# Redesigning a nanobody against a STAS domain-containing protein

The target, a STAS domain-containing protein from Marinagarivorans: MSQSVELELPENLTVAHVQALHEQLETLVDDKKNDSIIAHAKDVRRVDTAGLQLLLVAKEAAKERQISWVWDEPSDVLVGGARLLGMHTKLDIQ

The starting nanobody, numbered sequentially along its chain: QVQLQESGGGLVQAGGSLRLSCAASGRTSSITLMAWFRQTPGKEREFVAAIDLRDGGELYADSVKGRLTISRGNAKNTVSLQMNVLKPDDTAVYYCAALTYYRGRYSLYWGQGTQVTVSS

Predicted complex (target, then binder):
Amino acid sequence: MSQSVELELPENLTVAHVQALHEQLETLVDDKKNDSIIAHAKDVRRVDTAGLQLLLVAKEAAKERQISWVWDEPSDVLVGGARLLGMHTKLDIQ
Amino acid sequence: QVQLQESGGGLVQAGGSLRLSCAASGRTSSITLMAWFRQTPGKEREFVAAIDLRDGGELYADSVKGRLTISRGNAKNTVSLQMNVLKPDDTAVYYCAALTYYRGRYSLYWGQGTQVTVSS
């Protein structure tokens, strides 16, 4: 069985909110039934570098498990922030 | 195509505050984010904060969150960096940057920088 799961990224990708997101991402990435993750990112408005690093770690973990990662409507701050920090290639975010 | 002018730098005592400002001119409709970076001699330029001029989305370096706040300025295509509880380690040249997106291409433009010096 294979499935595509949807991840709703929160408005705040900051250190205060990172712990809950980290646990959610671990669960999604460790589930062998998942073969793709759709990351809905249009609502992301407040980000810090810890939040971006968490997303990078999760995406790399998904890649190791052959889970595809798809960005859906990433917010301008997320895309531009990744570019400013030189993370856009590894995040595969346009 | 985009020119950036910083202002507001200077000398301040530890624990004090400064407010930096940056105004963009030129092809400003292509700007997606405006940002602040800082650099001390002998080190690489360090990201501080960025803001989306349209919807106010913000990004901060972990080391500065809570003390340094980026905001949109009163004038169009202007951003501010409010710097509170300043420490000697905040001494640096602060650079404004603008990230543009035009016809499928991102570009990054830099201001000339403004010196902030925090004395102990």

Every structure and binding outcome here is a computed prediction, with no measurement behind it.

## L59I

The swap L59I, in the binder's CDR2, makes predicted binding much weaker. Leucine rests against target V47, D48, L52 and G81, whereas isoleucine keeps V47 and G81 but trades the others for V77. Binder D62 also loses some of its hydrogen bonding to target T49. Isoleucine branches closer to the backbone, and that shape probably suits this hydrophobic patch less well.

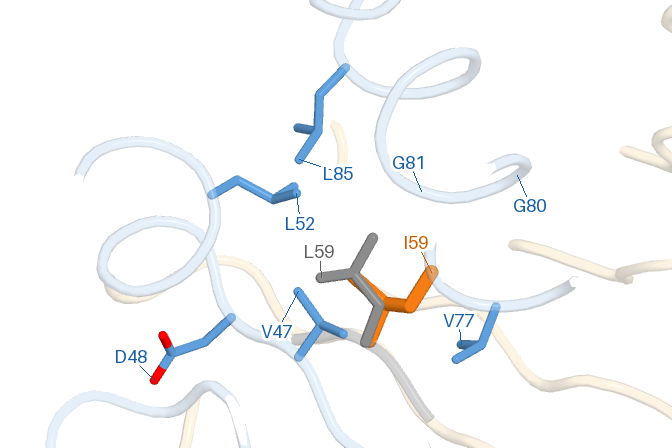
L59I near target V47, L52, V77 and G81, with the old side chain gray, the new one orange and target residues blue. Dashes in these pictures mark polar contacts in a single prediction; a bond that most other predictions lack is treated as absent in the text.

## L59D

With L59D, predicted affinity falls steeply. The mutant has no reliable modelled position on the target. Aspartate would put a charge against the nonpolar target residues V47 and L52, and near the acidic D48, a likely poor exchange for leucine.

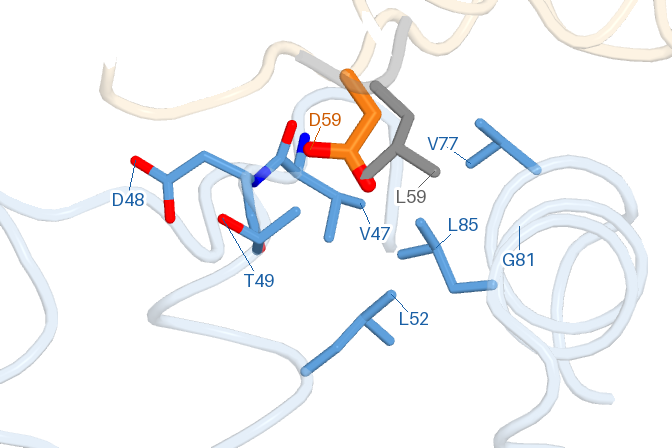
L59D laid onto the parent's pose, near target V47, D48 and L52.

## L59Y

The predicted effect of L59Y is strongly negative. Again the complex cannot be modelled with confidence. Tyrosine brings a ring and a polar hydroxyl to leucine's site beside target V47 and L52, and this mutant alone cannot show which is at fault.

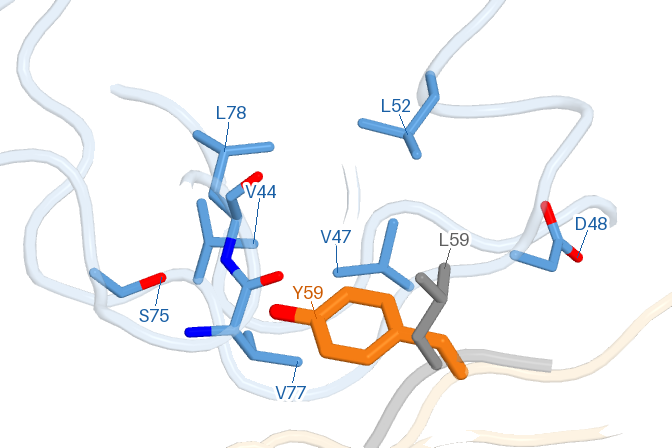
L59Y laid onto the parent's pose, near target V47, L52 and V77.

## D55S

Swapping the binder's D55 for serine, also in CDR2, leaves predicted binding about the same. The salt bridge to target R45 disappears, but serine still touches that arginine, and binder L99 picks up target R83. The charge pair appears dispensable, as exposed salt bridges often are.

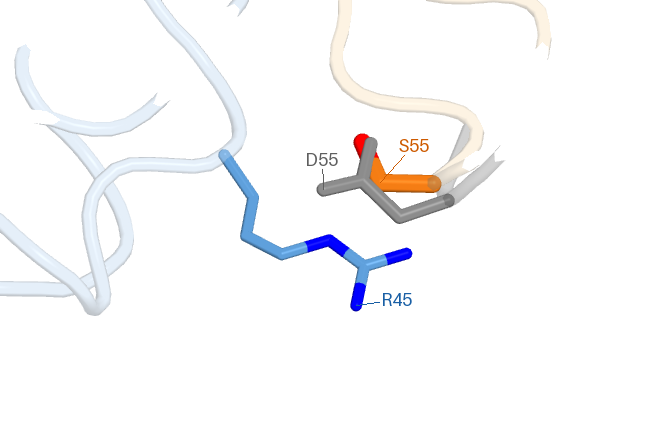
D55S beside target R45.

## L33I

In CDR1, L33I lowers predicted affinity sharply. Both side chains lie against target G80, but the surroundings shift. Binder L59 loses target L52, and binder D55 approaches the similarly charged target D76, while binder F47 and L59 gain target L84 and L85, respectively. The altered branching may tilt the nanobody into a poorer fit.

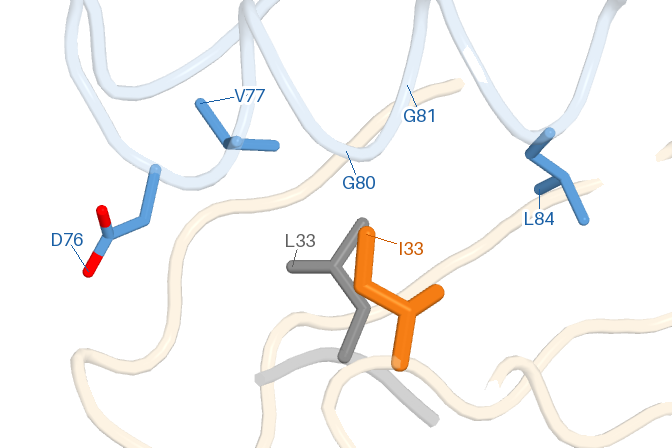
L33I near target V77, G80 and G81.

## L33F

Predicted binding is far weaker for L33F. The mutant's placement is uncertain. Target G80 has no side chain, so its helix can sit very close to the binder's leucine, perhaps too close to admit a ring.

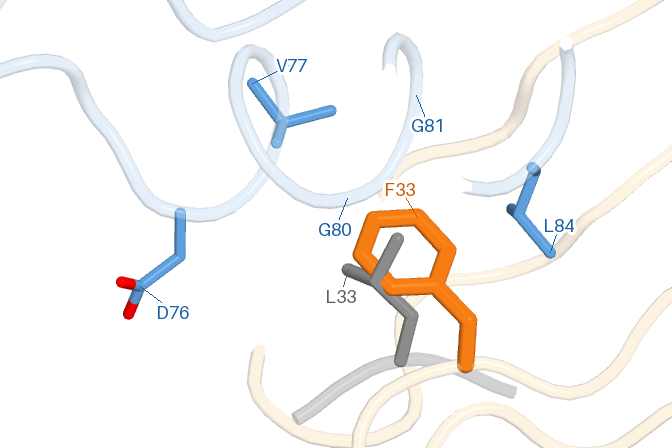
L33F near target D76, V77 and G80.

## G57I

The CDR2 swap G57I has a large negative predicted effect. The binder's glycine only grazes target R45 and V77, and with isoleucine no dependable complex emerges. There may be no room for a side chain, or the loop may need backbone angles that favor glycine.

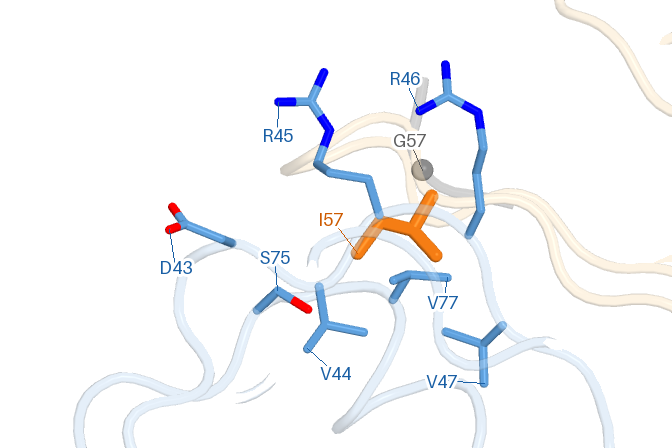
G57I laid onto the parent's pose, near target R45, V47 and V77.

## A50S

Predicted affinity drops a long way with A50S, in the binder's CDR2. Alanine makes only glancing contact with target L84, and the serine mutant finds no convincing pose. Burying a hydroxyl could be costly, but so faint a contact does little to explain the result.

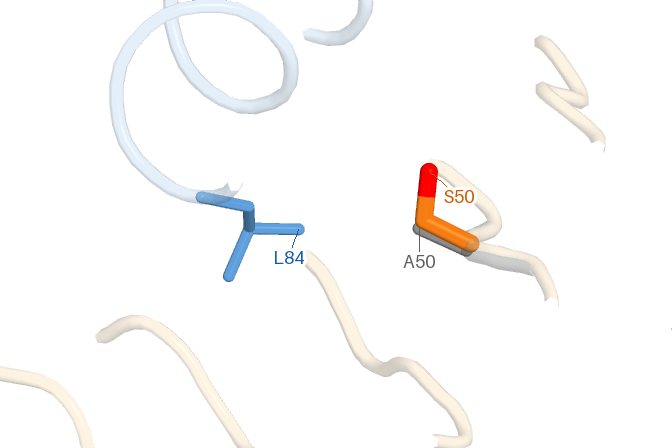
Binder A50S laid onto the parent's pose, beside target L84.

## G57L

G57L gives much weaker predicted binding. Like isoleucine, leucine near target R45 and V77 leaves the binding mode unresolved, which suggests that bulk or the loss of glycine matters more than branching.

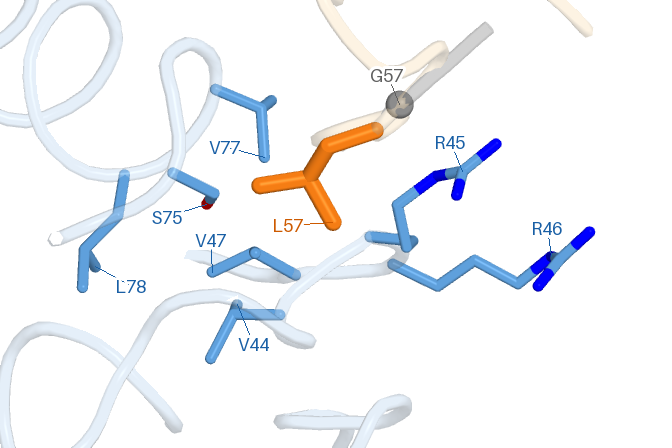
G57L laid onto the parent's pose, near target R45, V47 and V77.

## D52Y

For the CDR2 swap D52Y, the predicted effect is heavily negative. The binder's aspartate sits near target D76, so removing its charge might relieve repulsion. Yet the mutant cannot be placed reliably. Tyrosine may be too large, or aspartate may help shape the loop.

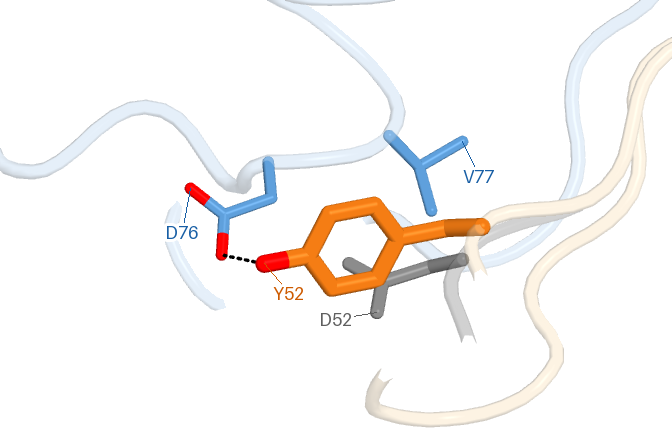
Binder D52Y near target D76 and V77.

## E58N

With E58N in CDR2, predicted affinity rises. Before and after, this residue's backbone hydrogen-bonds to the backbone of target R45 and V47, at the edge of a strand. These unchanged contacts do not explain the gain. The mutant becomes the parent sequence.

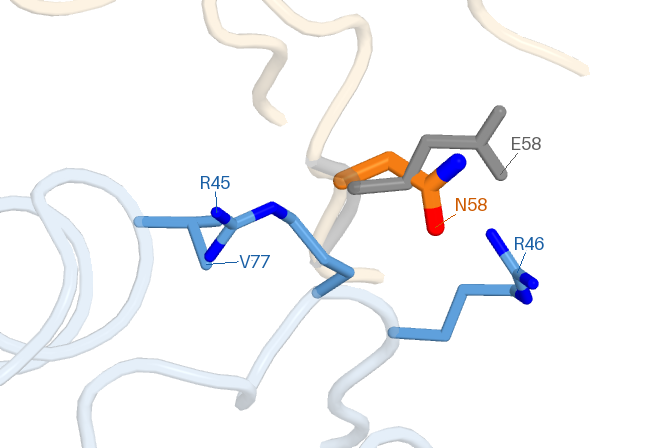
E58N near target R45, R46 and V77.

## L99Y

In CDR3, L99Y makes predicted binding far weaker. The binder's leucine lies against target G80, and tyrosine yields no trustworthy pose. A large polar ring probably fits badly against this closely approached helix.

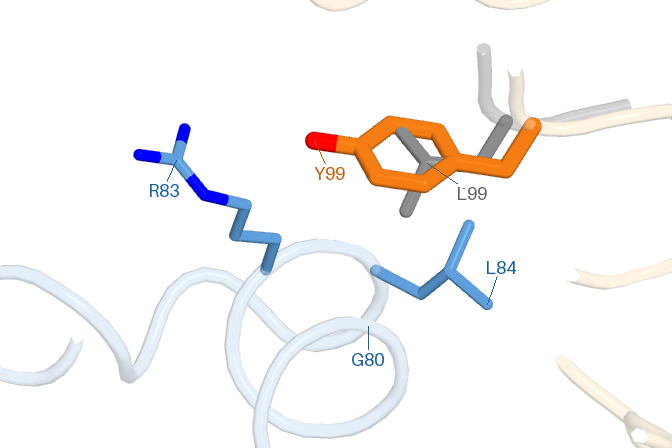
L99Y near target G80, R83 and L84.

## D55N, L59F and S107D

Together, D55N, L59F and S107D make predicted binding stronger. Binder N55 touches target R45 without the salt bridge, and position 107, in CDR3, has no persistent target contact before or after. Binder F59 keeps the parent leucine's contacts with target V47, L52 and G81 and adds D48 and L85, while binder D62 loses a hydrogen bond to target T49.

Fuller packing by phenylalanine is a plausible cause, which would point to the hydroxyl as tyrosine's earlier problem. However, no mutant isolates any of these swaps. All three pass into the new parent sequence.

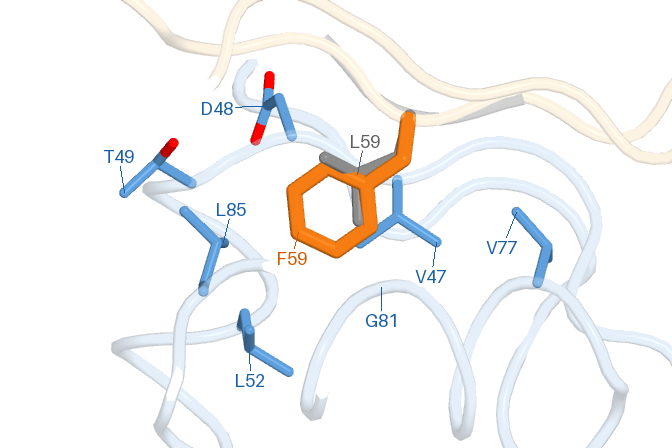
L59F near target V47, D48, L52, G81 and L85.

## D52E

The predicted effect of D52E is negative. The longer glutamate touches target D76 and V77 and hydrogen-bonds to their backbone, and binder L33 also reaches D76. However, the two acids remain close, and binder N55 loses target R45. Persistent repulsion and a displaced loop may outweigh the added contacts.

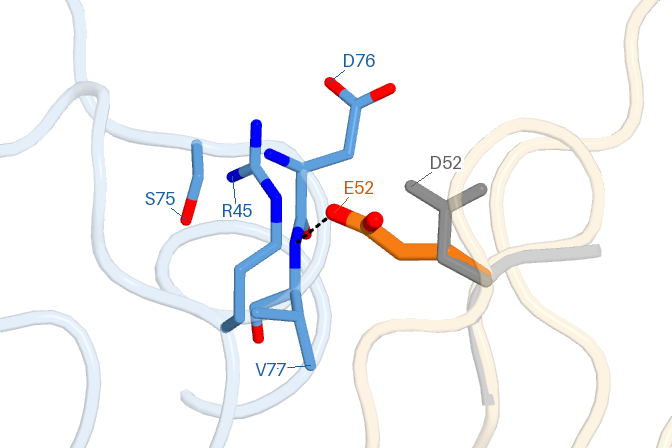
Binder D52E near target R45, D76 and V77.

## D52N, F59V and Y106A

Predicted affinity falls sharply when D52N, F59V and Y106A are combined. No credible pose is found. Asparagine removes the charge near target D76, valine shrinks the side chain covering target V47, L52 and L85, and alanine removes the CDR3 ring that leans on target R83. Lost packing is a reasonable explanation, but the swaps cannot be judged separately.

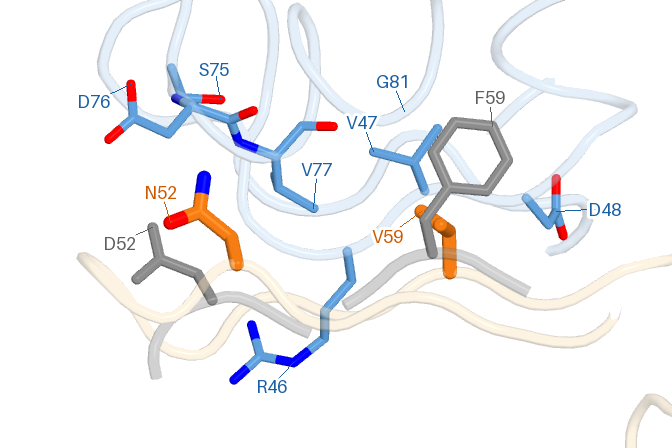
Binder F59V and D52N laid onto the parent's pose, near target V47, D48, D76 and V77.

## N58W

The swap N58W strengthens predicted binding. Tryptophan preserves the backbone hydrogen bonds to target R45 and V47 and adds contact with target T14 and R46. A broad indole ring is well suited to lying along an arginine side chain, so the gain probably comes from covering new surface while the strand pairing holds. This mutant is now the parent sequence.

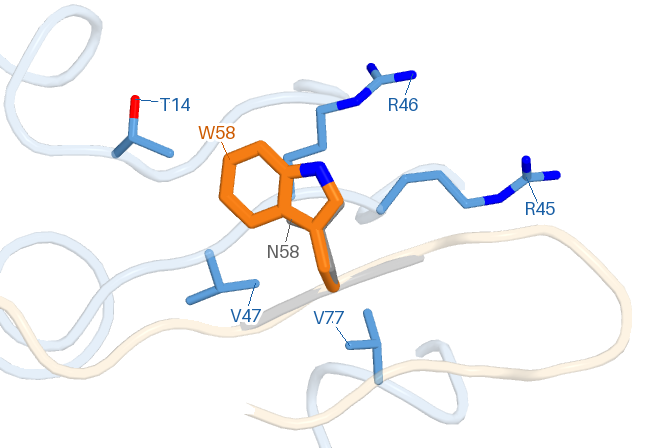
N58W near target T14, R45, R46 and V47.

## L33F in the W58 parent

On this parent sequence, L33F has a strongly negative predicted effect. Phenylalanine keeps leucine's contacts with target V77 and G80 and adds D76, and binder D62 gains target A50. Meanwhile, binder F47 and L108 lose target L84, and binder L99 loses G80. The ring seems to wedge its neighbors away from the helix, consistent with the earlier L33F result.

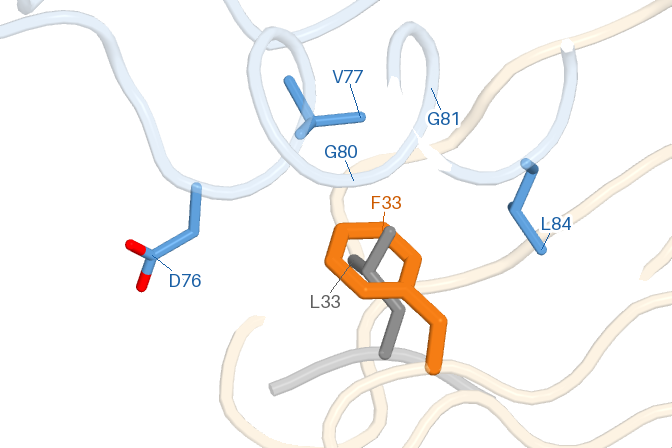
L33F near target D76, V77, G80 and L84.

## L99V

Predicted binding becomes much weaker with L99V. Valine touches target L84 in place of G80. Binder L33, A35 and Y106 gain target D76, L84 and V79, respectively, but binder N55 loses R45 and binder L108 loses L84. Valine is probably too short where tyrosine was too bulky.

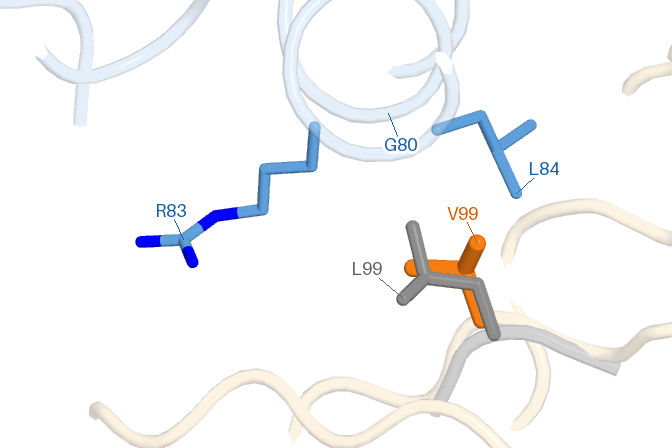
L99V near target G80, R83 and L84.

## The resulting nanobody

The best design is the N58W mutant: QVQLQESGGGLVQAGGSLRLSCAASGRTSSITLMAWFRQTPGKEREFVAAIDLRNGGWFYADSVKGRLTISRGNAKNTVSLQMNVLKPDDTAVYYCAALTYYRGRYDLYWGQGTQVTVSS

Relative to the start, it carries D55N, E58W, L59F and S107D. Its predicted binding is much stronger, and its interface is modelled with confidence.

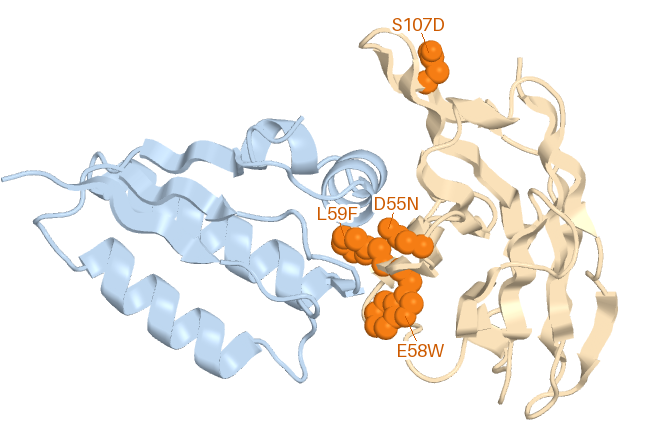
The whole final complex, with the target pale blue, the binder pale orange and side chains that differ from the start as orange spheres.

## What this target asks of a binder

The predictions favor a binder that pairs with the target's strand edge. The backbones of binder W58 and Y60 hydrogen-bond along target R45, V47 and T49. Beside them, binder D62 bonds to the backbone of target T49 and A50, and binder K65 forms a salt bridge with target D48. At position 58, tryptophan does best of the residues tried, reaching target T14 and R46. At 59, the hydrophobic patch around target V47, L52 and L85 accepts leucine or phenylalanine, while isoleucine, aspartate and tyrosine are disfavored.

Against the target helix carrying G80, the predictions favor a close nonpolar fit. Leucine is preferred at binder positions 33 and 99, where both aromatic and beta-branched replacements do badly. Binder F37, F47 and L108 cover target L84, and binder Y106 meets R83.

Binder G57 and A50 are best left small despite their faint contacts, and binder D52 outperforms tyrosine and glutamate despite the nearby target D76. Position 55 can be neutral and polar. Above all, the predictions argue against adding a contact at the expense of the fit around it.